# Side-chain swaps in a nanobody against an EthD family reductase

A surface that mixes greasy side chains with exposed backbone poses a double problem. A binder has to cover the nonpolar patches closely, while giving hydrogen-bond partners to any polar groups it takes away from water. This site, on an EthD family reductase from Catalinimonas, offered that mixture across helices, strands and a loop. The binder was a nanobody (VHH). All structures and outcomes described here are a structural model's predictions, which no experiment has verified.

Target sequence, possibly one domain of the protein: MSKVVFIIFRKAGFSHEDCIAELRSDRHISIVSKVKGLNKEILNDVKPNANPNAPDAIGELWFDHDEAMTLAMSSPEMVAANEDASTFLDMEKTYAVMVDEYDNMG

Starting nanobody: QVQLVESGGGSVQAGGSLRLSCAASGKTSSIKVMGWFRQAPGKEREGVAALLTGDGSTYYADSVKGRFTVSLDNAKNTVYLQMNSLKPEDTALYYCAAGLNEKGLYDFFILFLYWGQGTQVTVSA

Folding the sequences together gives this model.
């Protein structure tokens, strides 16, 4: 399985809690769930900390393999998800990366 | 608050050339990456080429390397796609796209927020 990791920063004027509420809203989830090939979505709500560079959340979208993930990221469904996200996220700071996962204890 | 308008599509025989243009308007100073995507009938949309507005770095899909060139005219806020040695498999609707953050650009793997309506390219055998 493959995943894309989103480093998520809230839009100016939103509190951390409001940003998390938007990410967890039925509206946003229903849009993201339409992304083709998506196996699961995980939201990591970043705990309070003193780091001024810390994101508000770390999102994970999981796919069967790299090709499915790459195609999904340019899909119309992902475009719609990014348009919705732009209403409550800082899209200049928010970014995504593909990752290889190593389970060092597995 | 960015609008993208593509032009330059059309029909050409295999081996021919076309140049696509994408004019950006609105808050264009916030754009950090511009790219070209395409979607052939019955296929998923795929990345073709991208350009970073800061340093001019370019990226290409393997299928178009050596044949396509992306470039930017900063004065006109216009990105171009020069397509040479066209093949029937290049037939597609071509989209211009723009993003506000260049982090994570790998195989066109960034958040493209703004998209054009597309311009048709048809390459006959």
């Amino acid at each position: 399985m493959s995943k894309v990791v989103f480093i998520i920063f809230r839009k100016a004027g939103f509190s951390h809690e409001d940003c998390i509420a938007e990410l967890r809203s039925d509206r946003h989830i229903s849009i993201v769930s339409k992304v083709k090939g998506l196996n699961k979505e995980i939201l990591n709500d970043v705990k309070p900390n003193a780091n001024p560079n810390a994101p508000d959340a770390i999102g994970e979208l999981w796919f069967d393999h790299d090709e499915a993930m790459t195609l999904a990221m340019s899909s119309p469904e992902m475009v719609a998800a990014n348009e919705d996200a732009s209403t409550f996220l800082d899209m200049e700071k928010t970014y995504a990366v593909m990752v290889d996962e190593y389970d060092n204890m597995g | 608050q960015v609008q993208l308008v593509e032009s330059g599509g059309g029909s050409v025989q295999a081996g021919g050339s076309l140049r696509l243009s994408c004019a950006a308007s609105g808050k264009t100073s916030s754009i950090k990456v511009m790219g070209w995507f395409r979607q052939a009938p019955g296929k998923e949309r795929e990345g073709v080429a991208a350009l970073l507005t800061g340093d001019g770095s370019t990226y290409y899909a393997d299928s178009v390397k050596g044949r396509f060139t992306v470039s930017l005219d900063n004065a006109k806020n216009t990105v171009y796609l020069q397509m040479n040695s066209l093949k029937p498999e290049d037939t597609a609707l071509y989209y211009c796209a723009a993003g506000l953050n260049e982090k994570g650009l790998y195989d066109f793997f960034i958040l493209f927020l703004y998209w054009g309506q597309g311009t048709q390219v048809t390459v006959s055998a």

Numbering runs sequentially along each chain and follows no antibody scheme. At the start, the nanobody's framework residues F37, E44, R45 and W115 met the target's helical L71, S74 and V79. Its CDR3 loop supplied the other contacts, including those with the target's M91–T94 loop and neighbouring strands. Every swap below was in CDR3, and each design was compared with the reference, meaning the best design up to that point.

## N101L

The nanobody's N101 hydrogen-bonded to the backbone of target E92, K93 and T94, and also rested against E92. Predicted affinity fell sharply with N101L. The model could not place this variant reliably, so its contacts were unknown. Leucine is about the size of asparagine but has no amide, which probably left the target loop without its hydrogen-bond partner.

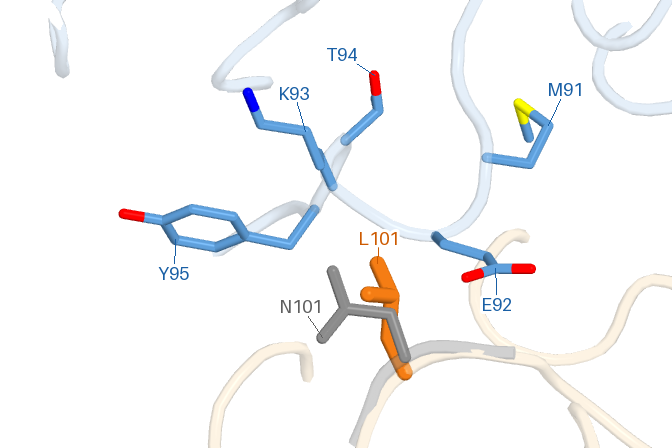
N101L laid onto the earlier design's pose near target M91–Y95, with the old side chain gray, the new one orange and target residues blue. Here and below, any dashes link polar atoms that lie close in one sampled model; the text goes by what most predictions agree on, which may be fewer bonds.

## I110V

Binder residue I110 had no consistent contact with the target. Next to the reference, the I110V variant was predicted to bind better, and it became the new reference. Valine made no consistent contact either, and the neighbouring F109 stopped touching target M69. The contacts did not explain the gain, though removing a methyl group may have changed how CDR3 settled.

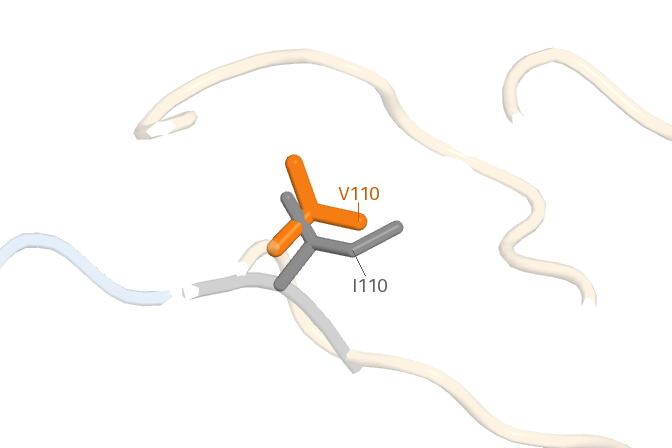
Close-up of I110V, with no target residue near enough to be drawn.

## L113A

The binder's L113 lay against target N82, S86 and M91. Built from the reference, L113A was the weaker predicted binder. Alanine reached only M91, and binder L111 lost target F6. New contacts from binder S30 to target E92 and binder N101 to target Y95 did not compensate. A lone methyl group probably underfilled the space between helix and loop.

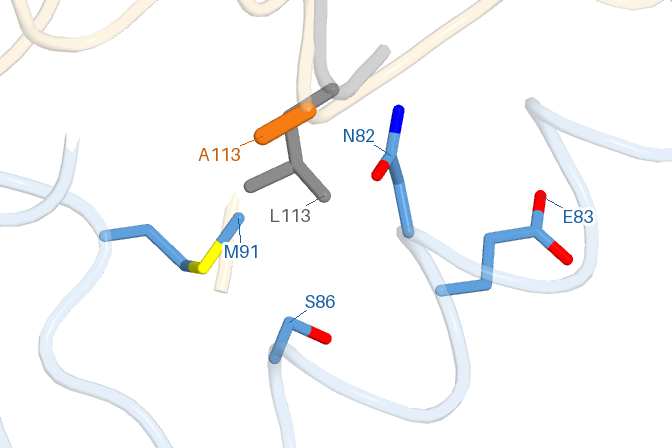
L113A beside target N82, E83, S86 and M91.

## L111N

Binder L111 sat against target F6, N82 and M91. When L111N was introduced, the computed verdict was a large impairment. Asparagine traded those contacts for a hydrogen bond to the backbone of target A96. The interface shifted elsewhere too, with binder F37 losing target S74 and binder L113 losing S86. The new bond apparently could not repay the cost of putting an amide among largely nonpolar neighbours.

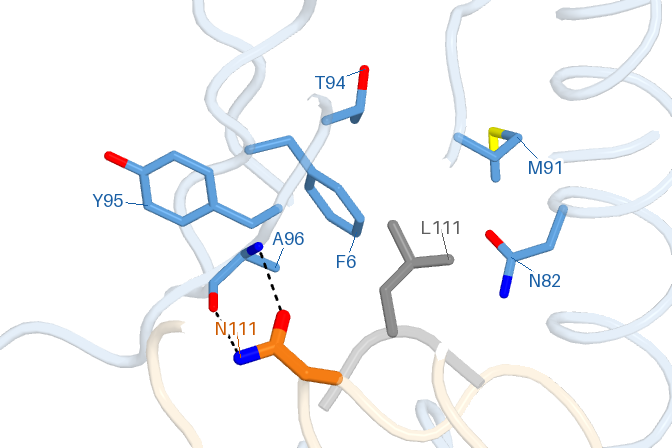
L111N among target F6, N82, M91, T94, Y95 and A96.

## F112T

The binder's F112 hydrogen-bonded to target N82 through its own backbone. Predicted affinity dropped steeply with F112T, and no trustworthy binding geometry emerged. Threonine has the same backbone atoms, so the ring seemed to matter indirectly, perhaps by supporting the shape of CDR3.

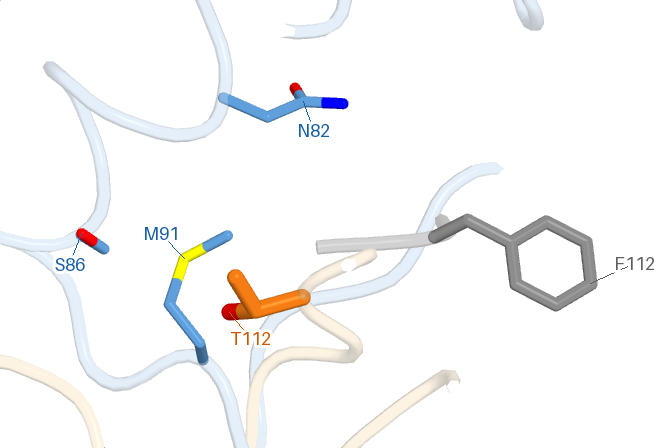
F112T overlaid on the earlier design's pose, near target N82, S86 and M91.

## L111M

This swap replaced the binder leucine that touched target F6, N82 and M91. Next to the reference, L111M was predicted to bind about equally well, and it was not kept. Methionine retained F6 and lay along target T94, Y95 and A96 in place of N82 and M91. A flexible nonpolar chain of similar volume could probably find a comparable fit.

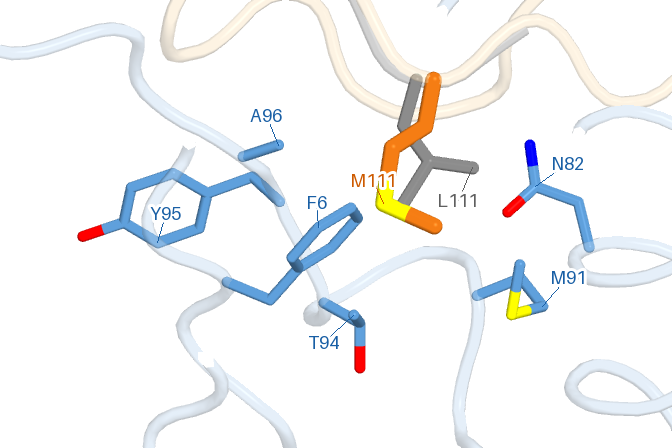
L111M with target F6, N82, M91, T94, Y95 and A96.

## L100I

Binder L100 leaned on M91 and E92 of the target loop. The L100I variant bound more weakly than the reference in the model. Isoleucine kept both partners, but binder N101 lost its bond to the target's K93 backbone, and binder L113 lost N82 and S86. Isoleucine branches at the beta carbon, right beside the backbone, and that may have nudged these residues out of position.

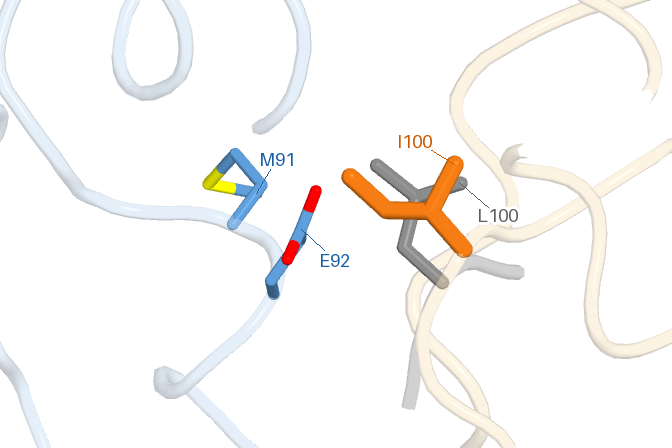
L100I against target M91 and E92.

## N101S

The binder's N101 bonded to the backbone of target E92, K93 and T94. With N101S introduced, the prediction was a severe loss of binding. Serine only grazed E92, T94 and Y95, and binder L113 lost target S86. Being polar was evidently not enough: a short hydroxyl probably lacked the amide's reach and its capacity to make several bonds at once.

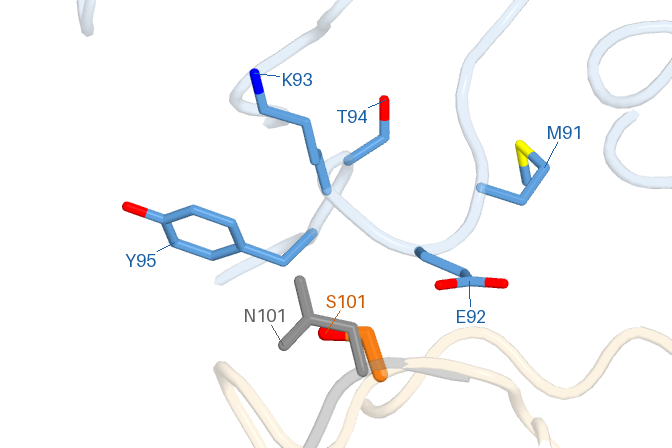
L-shaped or not, the side chains of N101S are shown beside target M91–Y95.

## F112W

Binder F112 contacted the target only through its backbone bond to N82. Predicted affinity rose with F112W, so the reference now carried I110V+F112W. Tryptophan kept that bond and added no target contact, while binder L113 lost S86. Nothing at the interface accounted for the improvement. The larger ring may have braced CDR3 better within the nanobody.

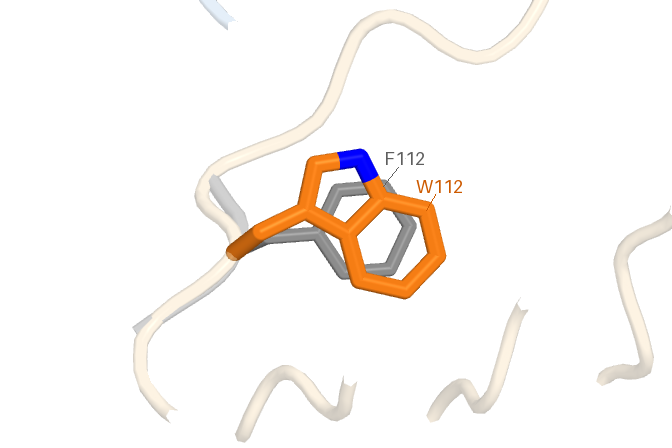
Close-up of F112W, where no target residue lies close enough to be drawn.

## N101F

In this reference, binder N101 made its usual bonds to the target's E92–T94 backbone and also touched E92 and Y95. By comparison, the N101F variant was predicted to bind far worse. The model found no dependable placement for it. A phenyl ring cannot replace the amide's hydrogen bonds, and its bulk may also have crowded the loop.

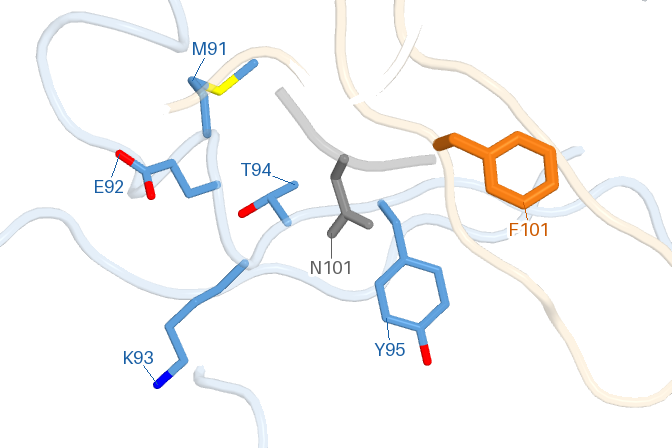
N101F superimposed on the earlier design's pose, with target M91–Y95.

## N101D

This swap put a carboxylate in place of the binder amide that bonded to target E92, K93 and T94. Built from the reference, N101D was much the weaker binder in the prediction. Aspartate touched only target Y95, and binder W112 lost its bond to N82. Aspartate has nearly the shape of asparagine, but its charged side chain cannot donate hydrogen bonds. The loop therefore probably needed a donor, and repulsion from target E92 may have added to the cost.

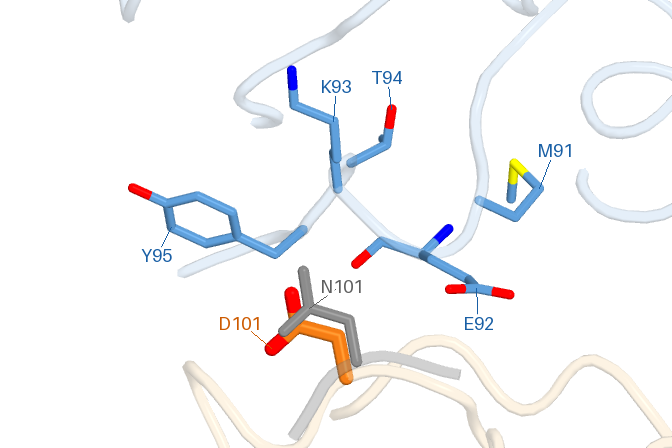
N101D next to target M91–Y95.

## L113F

Binder L113 now touched target N82 and M91. When L113F was introduced, modelled binding was impaired. Phenylalanine kept both contacts and reached S86 as well, but the bond from binder W112 to target N82 disappeared. The ring may have displaced the adjacent backbone. Since alanine had also fared worse, this position seemed to suit a medium-sized side chain.

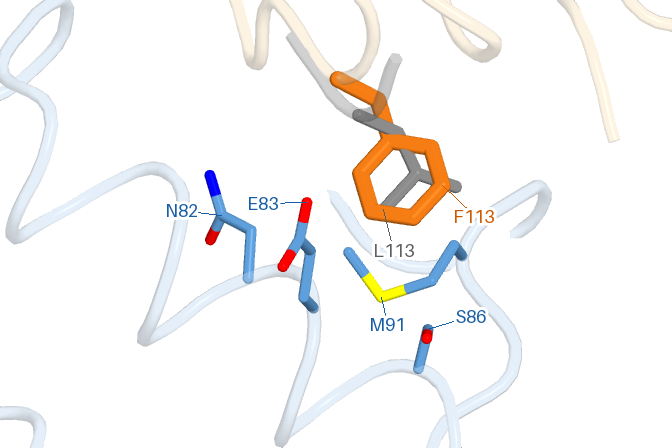
L113F alongside target N82, E83, S86 and M91.

## F109V

The binder's F109 spread across target V4, M73, A96, V97 and M98. Predicted affinity went up with F109V, which joined I110V+F112W in the reference. Valine kept M73 and M98, gave up the others and picked up helical T70. Touching less of the target was no handicap here. A compact nonpolar group may have sat between the methionines more comfortably than the ring did.

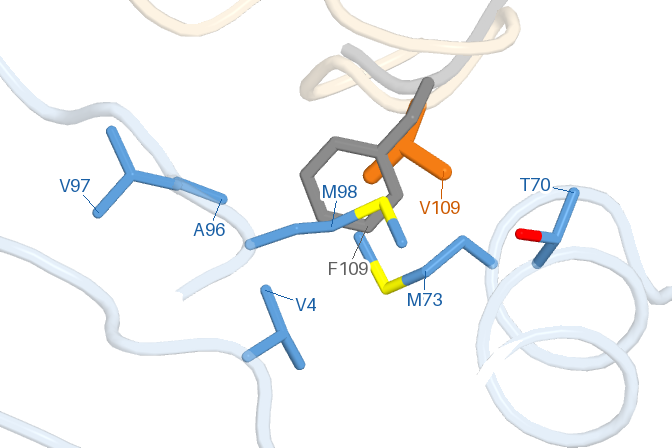
F109V among target V4, T70, M73, A96, V97 and M98.

## L111F

Binder L111 was by now nestled against target F6, N82, M91 and T94. Next to the reference, L111F was expected to bind worse. Phenylalanine touched the same residues, and binder R45 gained a contact with target S74, so the contacts did not explain the decline. A rigid ring may have fitted poorly in a space that accepted leucine and methionine.

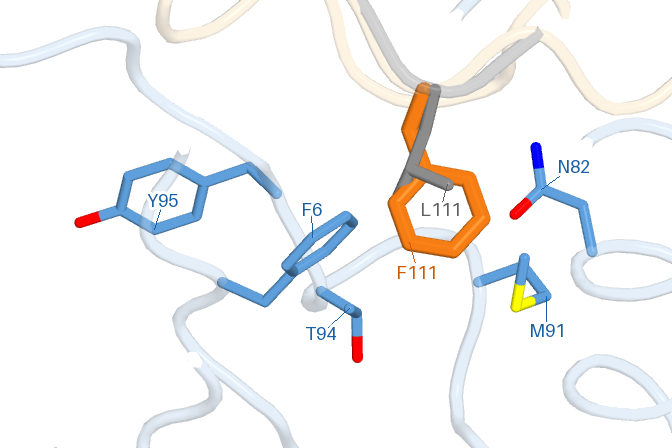
L111F with target F6, N82, M91, T94 and Y95.

## W112D

The backbone of binder W112 hydrogen-bonded to target N82. Made from the reference, W112D was by far the weaker predicted binder. Its position on the target was too uncertain to give contacts. As with threonine, a small polar residue probably removed support that an aromatic ring gave CDR3, this time adding a charge as well.

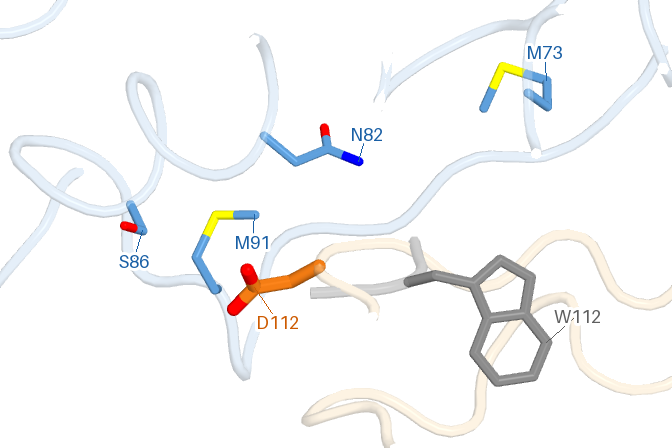
W112D laid onto the earlier design's pose, near target M73, N82, S86 and M91.

## L100T

Binder L100 covered target M91 and E92. With L100T introduced, the computed verdict was weaker binding. Threonine stayed against E92 and hydrogen-bonded to the M91 backbone, while binder K27 formed a salt bridge with target E92. These polar gains apparently did not make up for leucine's nonpolar contact with M91. Threonine also shares isoleucine's beta branch, which may have counted against both.

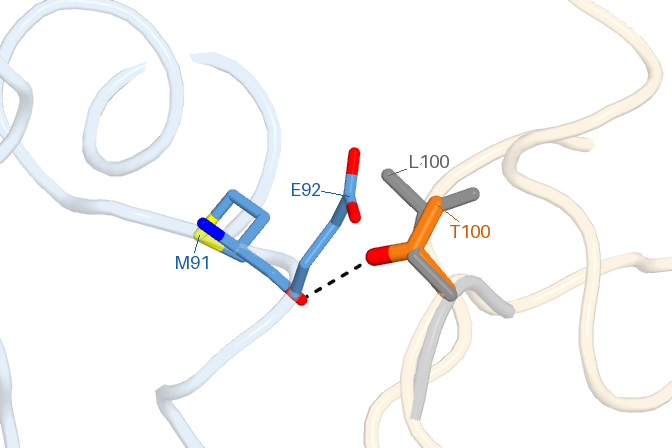
L100T beside target M91 and E92.

## W112F

This swap restored the original phenylalanine in place of binder W112, whose backbone bonded to target N82. Predicted affinity went down with W112F, and the reference was unchanged. Phenylalanine now only brushed N82. Tryptophan was thus preferred both before and after F109V, possibly because it held the backbone in a better position.

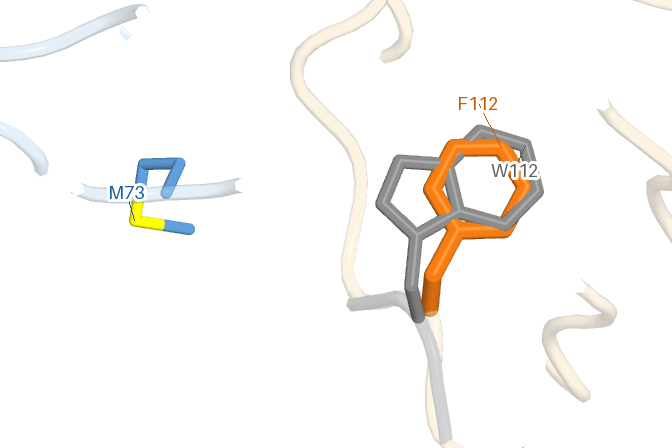
W112F with target M73.

## The resulting nanobody

The best design overall carried F109V+I110V+F112W. It was predicted to bind far better than the starting nanobody, and the model was confident of its interface.

Final sequence: QVQLVESGGGSVQAGGSLRLSCAASGKTSSIKVMGWFRQAPGKEREGVAALLTGDGSTYYADSVKGRFTVSLDNAKNTVYLQMNSLKPEDTALYYCAAGLNEKGLYDFVVLWLYWGQGTQVTVSA

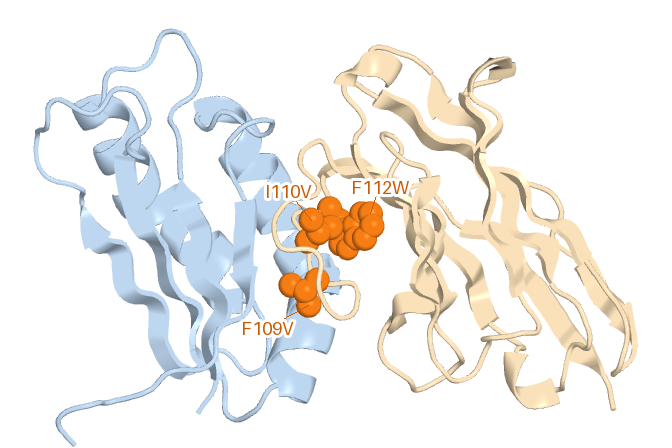
The whole final complex, with the target pale blue, the binder pale orange and the side chains that differ from the start as orange spheres.

## What this target wants from a binder

The predictions favored asparagine at binder position 101, bonded to the backbone of target E92–T94. Nonpolar, shorter and acidic replacements all carried large predicted losses. Around target M91, they favored leucines at 100, 111 and 113. Methionine was an even trade at 111, but asparagine there, alanine at 113, phenylalanine at either, and beta-branched residues at 100 were disfavored.

At binder position 109, the model preferred compact valine, against target T70, M73 and M98. It also preferred valine at 110 and tryptophan at 112, although neither side chain had a steady target contact. Small polar residues at 112, whose backbone bonded to target N82, were especially costly. The framework contacts and those of binder K103 and Y106 persisted, but those residues were never swapped.

Overall, the predictions favored a well-placed amide surrounded by nonpolar side chains of moderate size. They gave no reason to add bulk or polar bonds merely to touch more of the target.